Engineer: The target is the toxin HigB-2 from Marinococcus: MHREFIYTPTFDKRWERLKLSDTDLRELEQLLLEDPERGDTETGTGGIKKMRFAPSRSNQGKSGSYRVVYLNIPVTDRTICILIFTKSEQASLSKEEKNELKKLSIQLKQLYGQQ

The starting antibody Fv, numbered sequentially along each chain, is: VH: DVQLQESGPSLVKPSQTLSLTCSVTGDTIEYRVWSWIRKFPGNRLEYMGYVLIADLTFYNPSLKSRISITRDTSKNQYYLDLNSVTTEDTATYYCANGSLEYWGQGTLVTVSA VL: DIVLTQSPATLSVTPGNSVSLSCRASQSVGNNLHWYQQKSHESPRLLIKYASTLESGIPSRFRGRGRGTRFRLSINSVETEDFGMYFCQQSFPVISTFGGGTKLEIK

Computed backbone of the complex, before any changes:
Amino acid sequence: MHREFIYTPTFDKRWERLKLSDTDLRELEQLLLEDPERGDTETGTGGIKKMRFAPSRSNQGKSGSYRVVYLNIPVTDRTICILIFTKSEQASLSKEEKNELKKLSIQLKQLYGQQ
Amino acid sequence: DVQLQESGPSLVKPSQTLSLTCSVTGDTIEYRVWSWIRKFPGNRLEYMGYVLIADLTFYNPSLKSRISITRDTSKNQYYLDLNSVTTEDTATYYCANGSLEYWGQGTLVTVSA
Amino acid sequence: DIVLTQSPATLSVTPGNSVSLSCRASQSVGNNLHWYQQKSHESPRLLIKYASTLESGIPSRFRGRGRGTRFRLSINSVETEDFGMYFCQQSFPVISTFGGGTKLEIK
């Protein structure tokens, strides 16, 4: 039983800027191992999901300060973590942003959806 | 009612970094995609790249090691940095939204010794 | 990269006549092909989005058609303000590219 997690350079850079730790990342990975489909699907993105993330060592609770945007590829048991941001930065994704994420999802499925 | 305005130097020396600012008025830069395009002498257009939420960027592969596009939502601005310029980077530079419906007026940047 | 080839490079026309401009893509872009007009000392102006959808405020004499790899922009009864450069642009599935342009000039 395993799942490969892939992190975009943007996700890694933002993880560091938000001062999130490796322990926090293991928590995120555990949530996605338990249910890779737990986030809400962003309509018009080709299956990209957004989930709330509140690290247990954070004093902000489950309503959380973080949103994680990711793509799950069940065929190859891969999860690509694309973005992380705070609710204060942006509460939702626009139609224009979703359209660009759709282009990305197609490329990621081509790159990571083949065994 | 969205307006974009490019600003920055009109002359840059070879090997330096070309830095441009796009100021956006009439709307906030959150929730949109923002791009840079350039037009070379001889009327050839080149799409340089774009930025959106959480500083997610996509760059033209021909520029990928030299280009950086960033944004500052508190100033309602986004930026182009193009490093190691040569005379071949002489062009009119435009900022635009992602669907290229709204364009700035363009700024000519000449790369010359 | 997707290469867009526009033809002809220059098109001379008497006002009142109709013209058609061609854009060919090196691989299919579906309907993700857009048309722009650029006059001297102006920024490009979006005319047609998604191959055939007229942008708000653009005169109905402009018409786009095509899908896949072959696209055309038609201008019925060319007016004097229509002279200038015309570019096609693809937006999917890779980073955008532009065609080399067609210059529409008075005959």
């Amino acid at each position: 039983m395993h799942r490969e997690f892939i992190y975009t350079p943007t996700f890694d850079k933002r993880w560091e800027r938000l001062k999130l730790s490796d322990t926090d990342l293991r928590e995120l990975e555990q949530l996605l191992l338990e249910d890779p489909e737990r986030g809400d699907t962003e309509t018009g993105t080709g299956g990209i999901k957004k989930m709330r993330f509140a690290p247990s060592r954070s004093n902000q609770g489950k309503s959380g300060s973080y949103r994680v945007v990711y793509l799950n590829i069940p065929v190859t048991d891969r999860t690509i973590c694309i973005l992380i941001f705070t609710k204060s930065e942006q509460a939702s994704l626009s139609k224009e942003e979703k359209n660009e994420l759709k282009k990305l999802s197609i490329q990621l499925k081509q790159l990571y959806g083949q065994q | 009612d969205v307006q974009l305005q490019e600003s920055g130097p009109s002359l840059v020396k070879p090997s330096q970094t070309l830095s441009l600012t796009c100021s956006v008025t009439g709307d906030t830069i959150e929730y949109r995609v923002w791009s840079w395009i350039r037009k070379f002498p001889g009327n050839r257009l080149e799409y340089m790249g774009y930025v959106l939420i959480a500083d997610l960027t996509f760059y033209n592969p021909s520029l990928k090691s030299r280009i950086s596009i960033t944004r500052d939502t508190s100033k309602n601005q986004y930026y182009l940095d193009l490093n190691s310029v040569t005379t071949e980077d002489t062009a009119t530079y435009y900022c635009a939204n992602g669907s290229l419906e709204y364009w700035g007026q363009g700024t000519l940047v000449t790369v010359s010794a | 990269d997707i290469v867009l080839t526009q033809s002809p490079a220059t098109l001379s026309v008497t006002p009142g006549n109709s013209v058609s401009l061609s854009c060919r893509a090196s691989q299919s872009v579906g309907n993700n092909l857009h048309w722009y007009q650029q006059k001297s000392h102006e920024s490009p102006r979006l005319l047609i989005k998604y191959a055939s959808t007229l942008e708000s405020g653009i005169p109905s004499r402009f018409r786009g058609r095509g899908r896949g790899t072959r696209f055309r922009l038609s201008i019925n009864s060319v007016e004097t303000e229509d002279f200038g450069m015309y570019f096609c642009q693809q937006s999917f599935p890779v980073i955008s590219t532009f065609g080399g342009g067609t210059k529409l000039e008075i005959k």

Analyst: All structures and binding effects here are computed from modelled interfaces rather than measured.

Engineer: Is predicted binding better after heavy Y31R/A54Y/D55E, or not?

Analyst: Better, yes. In CDR-H2, A54 touches target R14 and L83. The larger Y54 lies against target L83, F85 and E89 and hydrogen-bonds to the A91 backbone. E55 keeps the aspartate's salt bridges to target R14 and R17. In CDR-H1, R31 gives up the tyrosine's contacts with target Q90, A91 and S92, retaining a backbone hydrogen bond to S94. Covering a hydrophobic patch with Y54 plausibly helps, but the changes share the credit. This becomes the parent sequence.

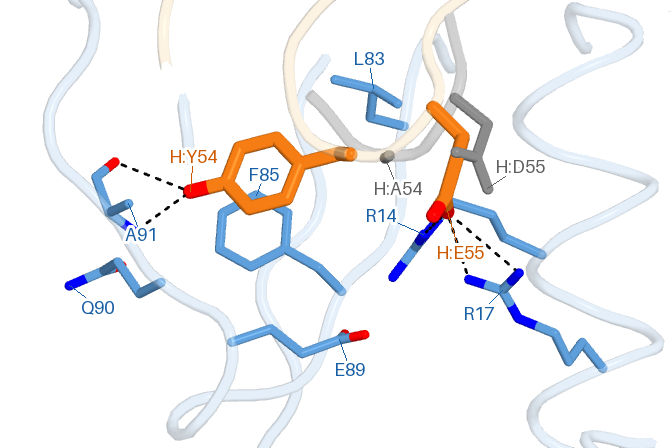
Heavy A54Y/D55E near target R14, R17, L83, F85 and A91, with old side chains gray, new ones orange and target residues blue. Here and below, any dashes link polar atoms that lie close in one sampled model; only those that persist from model to model count as bonds in the text.

Engineer: Describe the predicted binding consequence of light P93T.

Analyst: Improvement. This CDR-L3 proline only grazes target Q107, the threonine only grazes K103 and Q107, and light F92 loses contact with target I106. Those contacts don't explain the gain, though removing proline may let the loop settle differently. T93 joins the parent sequence.

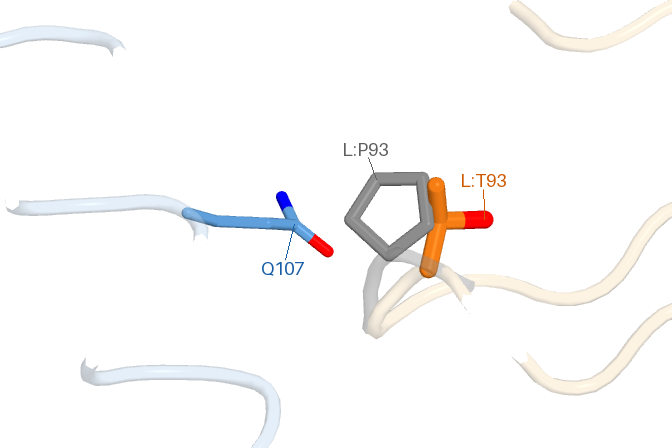
Light P93T beside target Q107.

Engineer: Tell me what light S91A does to predicted affinity.

Analyst: Leaves it about the same. This CDR-L3 residue hydrogen-bonds to target K103 through its backbone, which alanine does too, so the serine hydroxyl seems dispensable. The parent sequence keeps S91.

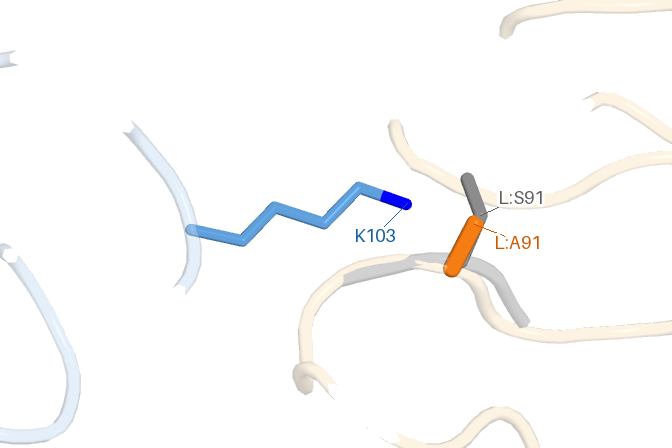
Light S91A beside target K103.

Engineer: What would you expect from heavy E30Q?

Analyst: Expect roughly unchanged binding. Either side chain at this CDR-H1 position just brushes target E97. Removing a negative charge near a glutamate could help in principle, but the contact is probably too marginal to matter. E30 stays.

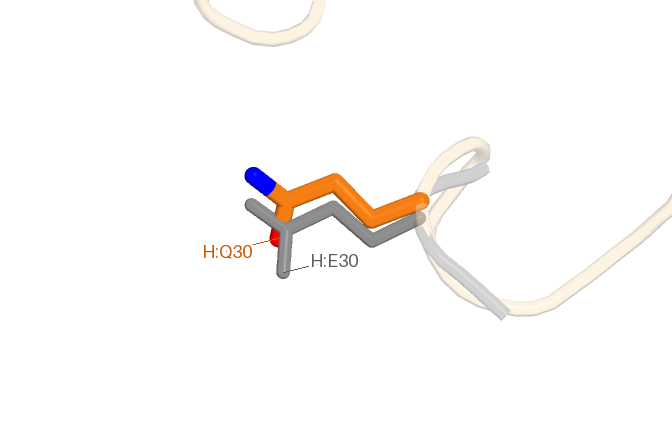
Heavy E30Q, with no target residue close enough to be drawn.

Engineer: Does heavy Y50A/I53F/F58L improve predicted binding, or not?

Analyst: Not. It's worse. All of these lie in CDR-H2. Y50 rests against target E100 and hydrogen-bonds to it, whereas alanine makes no lasting contact. F58 sits against target L104, which leucine hardly reaches. F53 adds contact with target L83 and L101 but loses the isoleucine's backbone hydrogen bond to E97. Losing the aromatic rings at 50 and 58 may outweigh the new packing, though no change is isolated. The parent sequence stands.

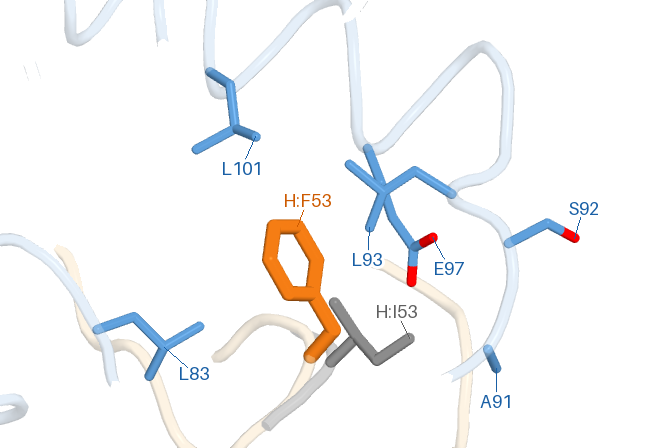
Heavy I53F among target L83, L93, E97 and L101.

Engineer: What is predicted for heavy Y54D/N97H with light T93Q?

Analyst: Decline. D54 gains a salt bridge to target R14, but gives up the tyrosine's packing against L83, F85 and Q90 and its hydrogen bond to A91. It also brings a negative charge close to target E89. Heavy 97, in CDR-H3, and light 93 remain on the fringe of the interface, so position 54 is the likeliest cause. None of these changes is kept.

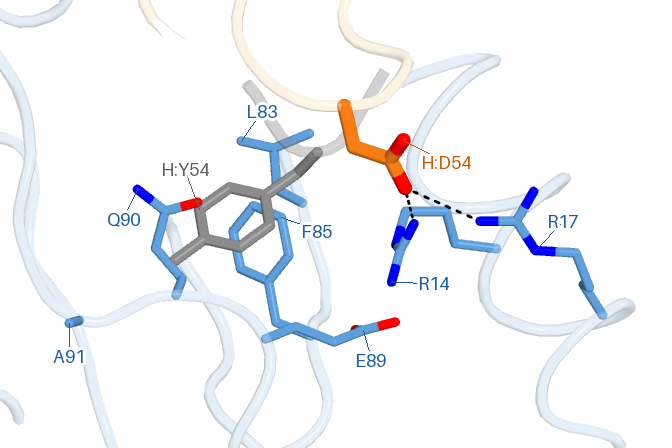
Heavy Y54D near target R14, L83, F85, E89 and A91.

Engineer: Tell me how light I95M affects modelled affinity.

Analyst: It leaves it essentially unchanged. Neither isoleucine nor methionine at this CDR-L3 position makes sustained contact with the target, so the swap has little to act on. I95 stays.

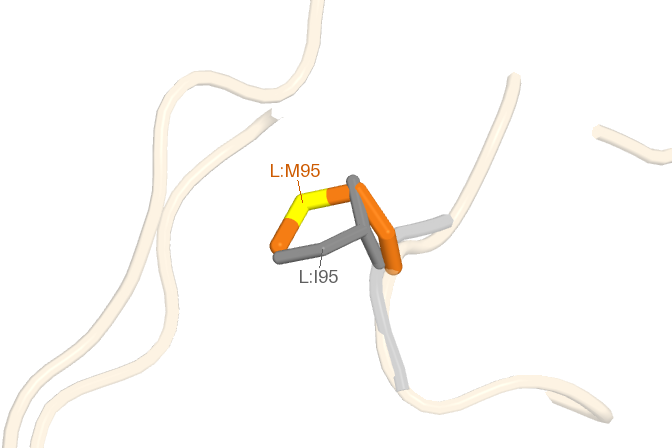
Light I95M, with no target residue near enough to show.

Engineer: What would you expect if heavy T57Y and light S91Q/T93D were applied together?

Analyst: Expect weaker binding, likely. In CDR-H2, T57 has a backbone hydrogen bond with target T10, and tyrosine trades it for a hydrogen bond to K13. Light Q91 preserves the backbone bond to target K103, while light D93 only skims that lysine and forms no salt bridge. The lost T10 bond may matter, but the contacts don't single out a cause. The parent sequence is retained.

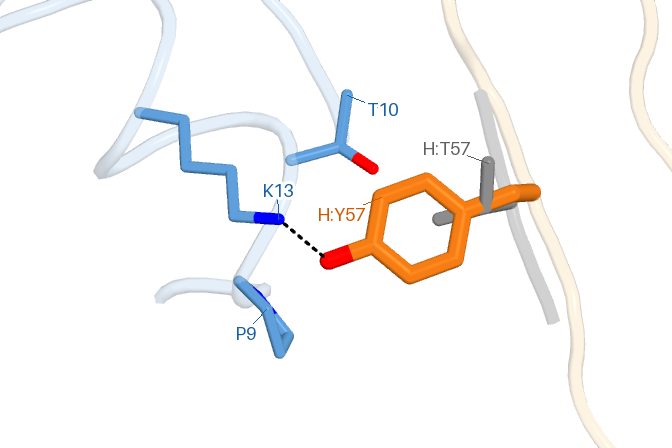
Heavy T57Y near target P9, T10 and K13.

Engineer: Is modelled binding better after heavy Y54W/E55G with light I95L?

Analyst: No, it's far worse. Tryptophan still covers target L83 and F85 and reaches L93, but hydrogen-bonds to the backbone of E89 instead of A91. Glycine at heavy 55 removes the salt bridges to target R14 and R17, leaving those arginines without their acidic partner. Light 95 still has no steady contact. Either heavy change could account for the drop, and the design is set aside.

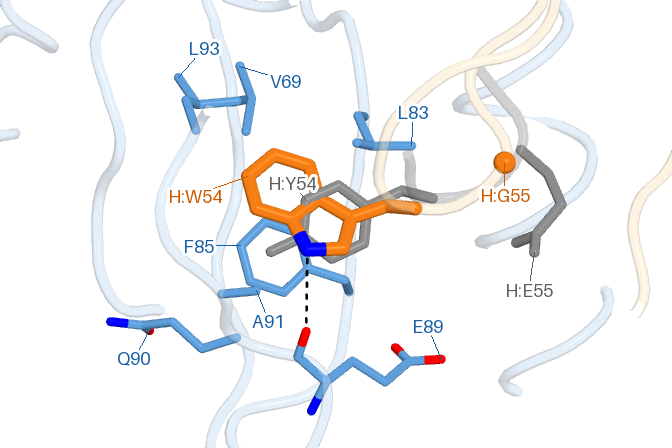
Heavy Y54W/E55G near target L83, F85, E89, A91 and L93.

Engineer: Give me a verdict on the predicted effect of heavy R31S/G98F with light V94A.

Analyst: Decline, and a large one. In the parent sequence, heavy R31 has a backbone hydrogen bond with target S94, heavy G98 in CDR-H3 just reaches target E96, and light V94 nestles against target K103, L104 and Q107. This design has no reliable modelled placement, so its contacts are unknown. Alanine might lose the valine's packing, or phenylalanine might not fit where glycine does. Nothing carries forward.

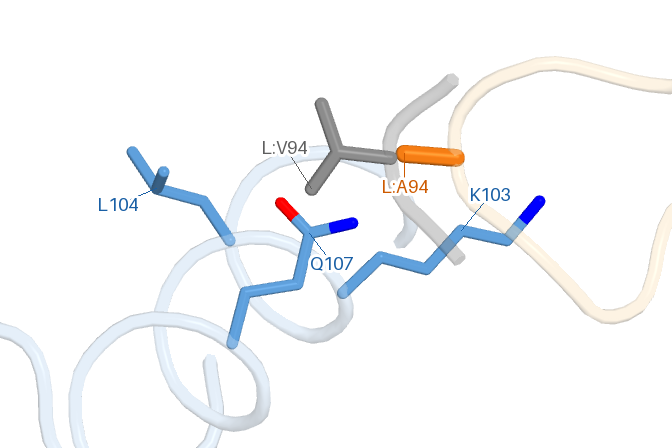
Light V94A near target K103, L104 and Q107.

Engineer: Tell me what heavy E30Y/L52R/F58S does to computed affinity.

Analyst: Lowers it sharply, and again the way it sits on the target is uncertain. In the parent sequence, E30 grazes target E97, L52 in CDR-H2 leans against that same residue, and F58 covers target L104. Arginine might seem suited to nearby glutamates, but the design trades hydrophobic side chains at 52 and 58 for polar ones, which may cost too much packing. The parent sequence stays.

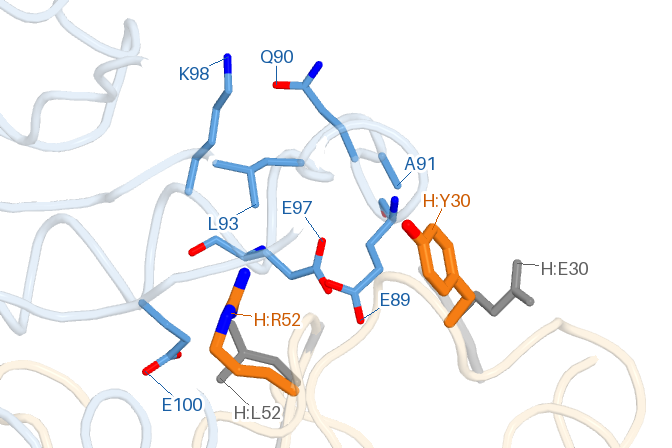
Heavy E30Y/L52R laid onto the parent sequence's pose, near target E89, L93, E97, K98 and E100.

Engineer: What would you expect with heavy S99G?

Analyst: Expect about the same binding. This CDR-H3 serine hardly meets target E96, while glycine makes a backbone hydrogen bond to it. An exposed bond may be worth little, since water offers the same partnership. S99 stays.

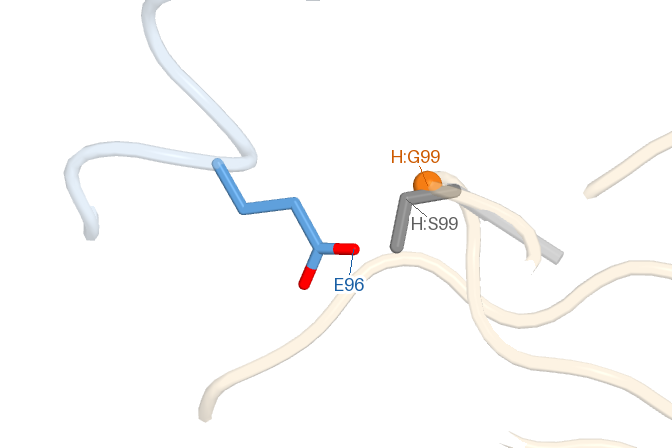
Heavy S99G beside target E96.

Engineer: Is binding predicted to be better after heavy Y54R, or not?

Analyst: Not. It's much worse, from this change alone. Arginine keeps the backbone hydrogen bond to target R14 and still lies along L83, F85 and Q90, but bonds to the backbone of E89 rather than A91. A flexible, charged chain probably suits this hydrophobic patch less well than a flat ring, especially near the positive R14. Y54 stays.

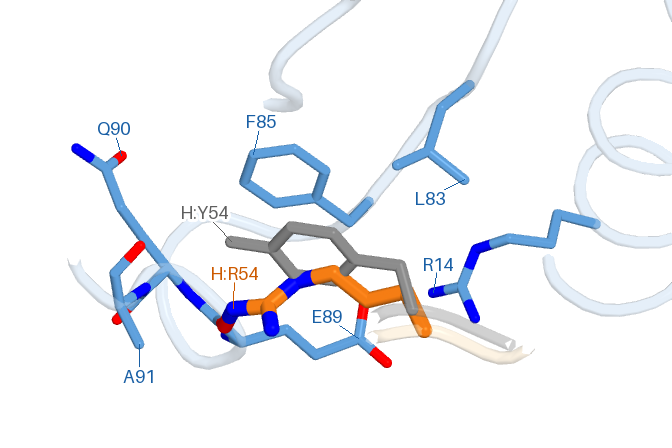
Heavy Y54R near target R14, L83, F85, E89 and A91.

Engineer: Describe the modelled consequence of heavy L52F.

Analyst: Improvement. Leucine contacts only target E97, whereas phenylalanine spreads across E97, E100 and L101 on the same helix. Its neighbours adjust too: heavy R31 gains a salt bridge to target E97 and heavy R32 a backbone hydrogen bond to it, while heavy I53 loses its own, and heavy V33 lets go of target E96. The ring probably helps by covering the leucine and the glutamates' nonpolar stems. F52 enters the parent sequence.

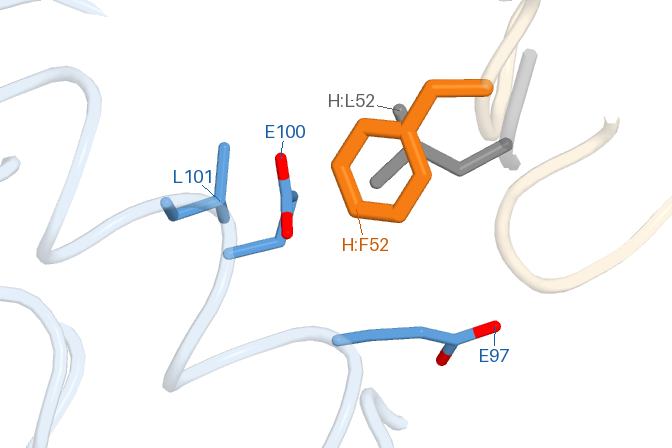
Heavy L52F against target E97, E100 and L101.

Engineer: Tell me what heavy Y54M does to predicted affinity.

Analyst: Lowers it greatly. Methionine still touches target L83, F85 and E89, and also R14, but loses the tyrosine's hydrogen bonds to the E89 and A91 backbones. Heavy E55 also loses its salt bridge to target R17. Hydrophobic bulk alone seems insufficient. Aspartate, tryptophan, arginine and methionine all lack the A91 bond, suggesting that tyrosine's ring and hydroxyl work together here. Y54 stays.

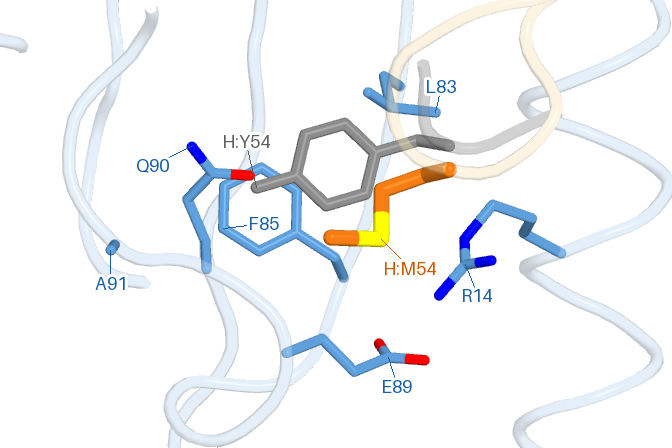
Heavy Y54M near target R14, L83, F85, E89 and A91.

Engineer: Which design comes out best overall?

Analyst: The one carrying heavy Y31R/L52F/A54Y/D55E and light P93T. It is predicted to bind far better than the start, with a confidently modelled interface.

Its sequence is: VH: DVQLQESGPSLVKPSQTLSLTCSVTGDTIERRVWSWIRKFPGNRLEYMGYVFIYELTFYNPSLKSRISITRDTSKNQYYLDLNSVTTEDTATYYCANGSLEYWGQGTLVTVSA VL: DIVLTQSPATLSVTPGNSVSLSCRASQSVGNNLHWYQQKSHESPRLLIKYASTLESGIPSRFRGRGRGTRFRLSINSVETEDFGMYFCQQSFTVISTFGGGTKLEIK

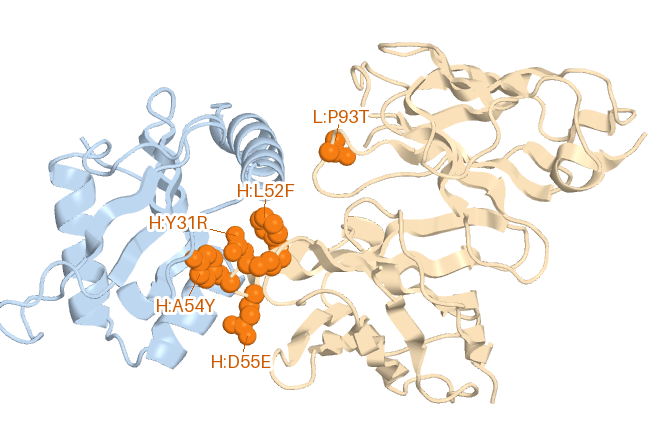
The whole final complex, with the target pale blue, the binder pale orange and side chains that differ from the start as orange spheres.

Engineer: So what does this target want from a binder?

Analyst: The predictions favor an interface carried mainly by CDR-H2. The clearest preferences are tyrosine at heavy 54, covering target L83 and F85 while bonding to the nearby loop backbone, and phenylalanine at heavy 52, against target E97, E100 and L101. Threonine is favored over proline at light 93, for reasons the contacts leave open.

With less direct evidence, they favor an acid at heavy 55 for target R14 and R17, heavy R31 for target E97, heavy Y50 for target E100, and hydrophobic heavy F58 and light V94 around target L104. Light 91 binds target K103 through its backbone and accepts serine or alanine.

They argue against replacing heavy Y54, even with another large residue, and against combinations that remove the acid at heavy 55 or shrink the side chains covering target E100 and L104. Conservative changes at the margins, such as heavy 30, heavy 99 and light 95, offer little predicted gain.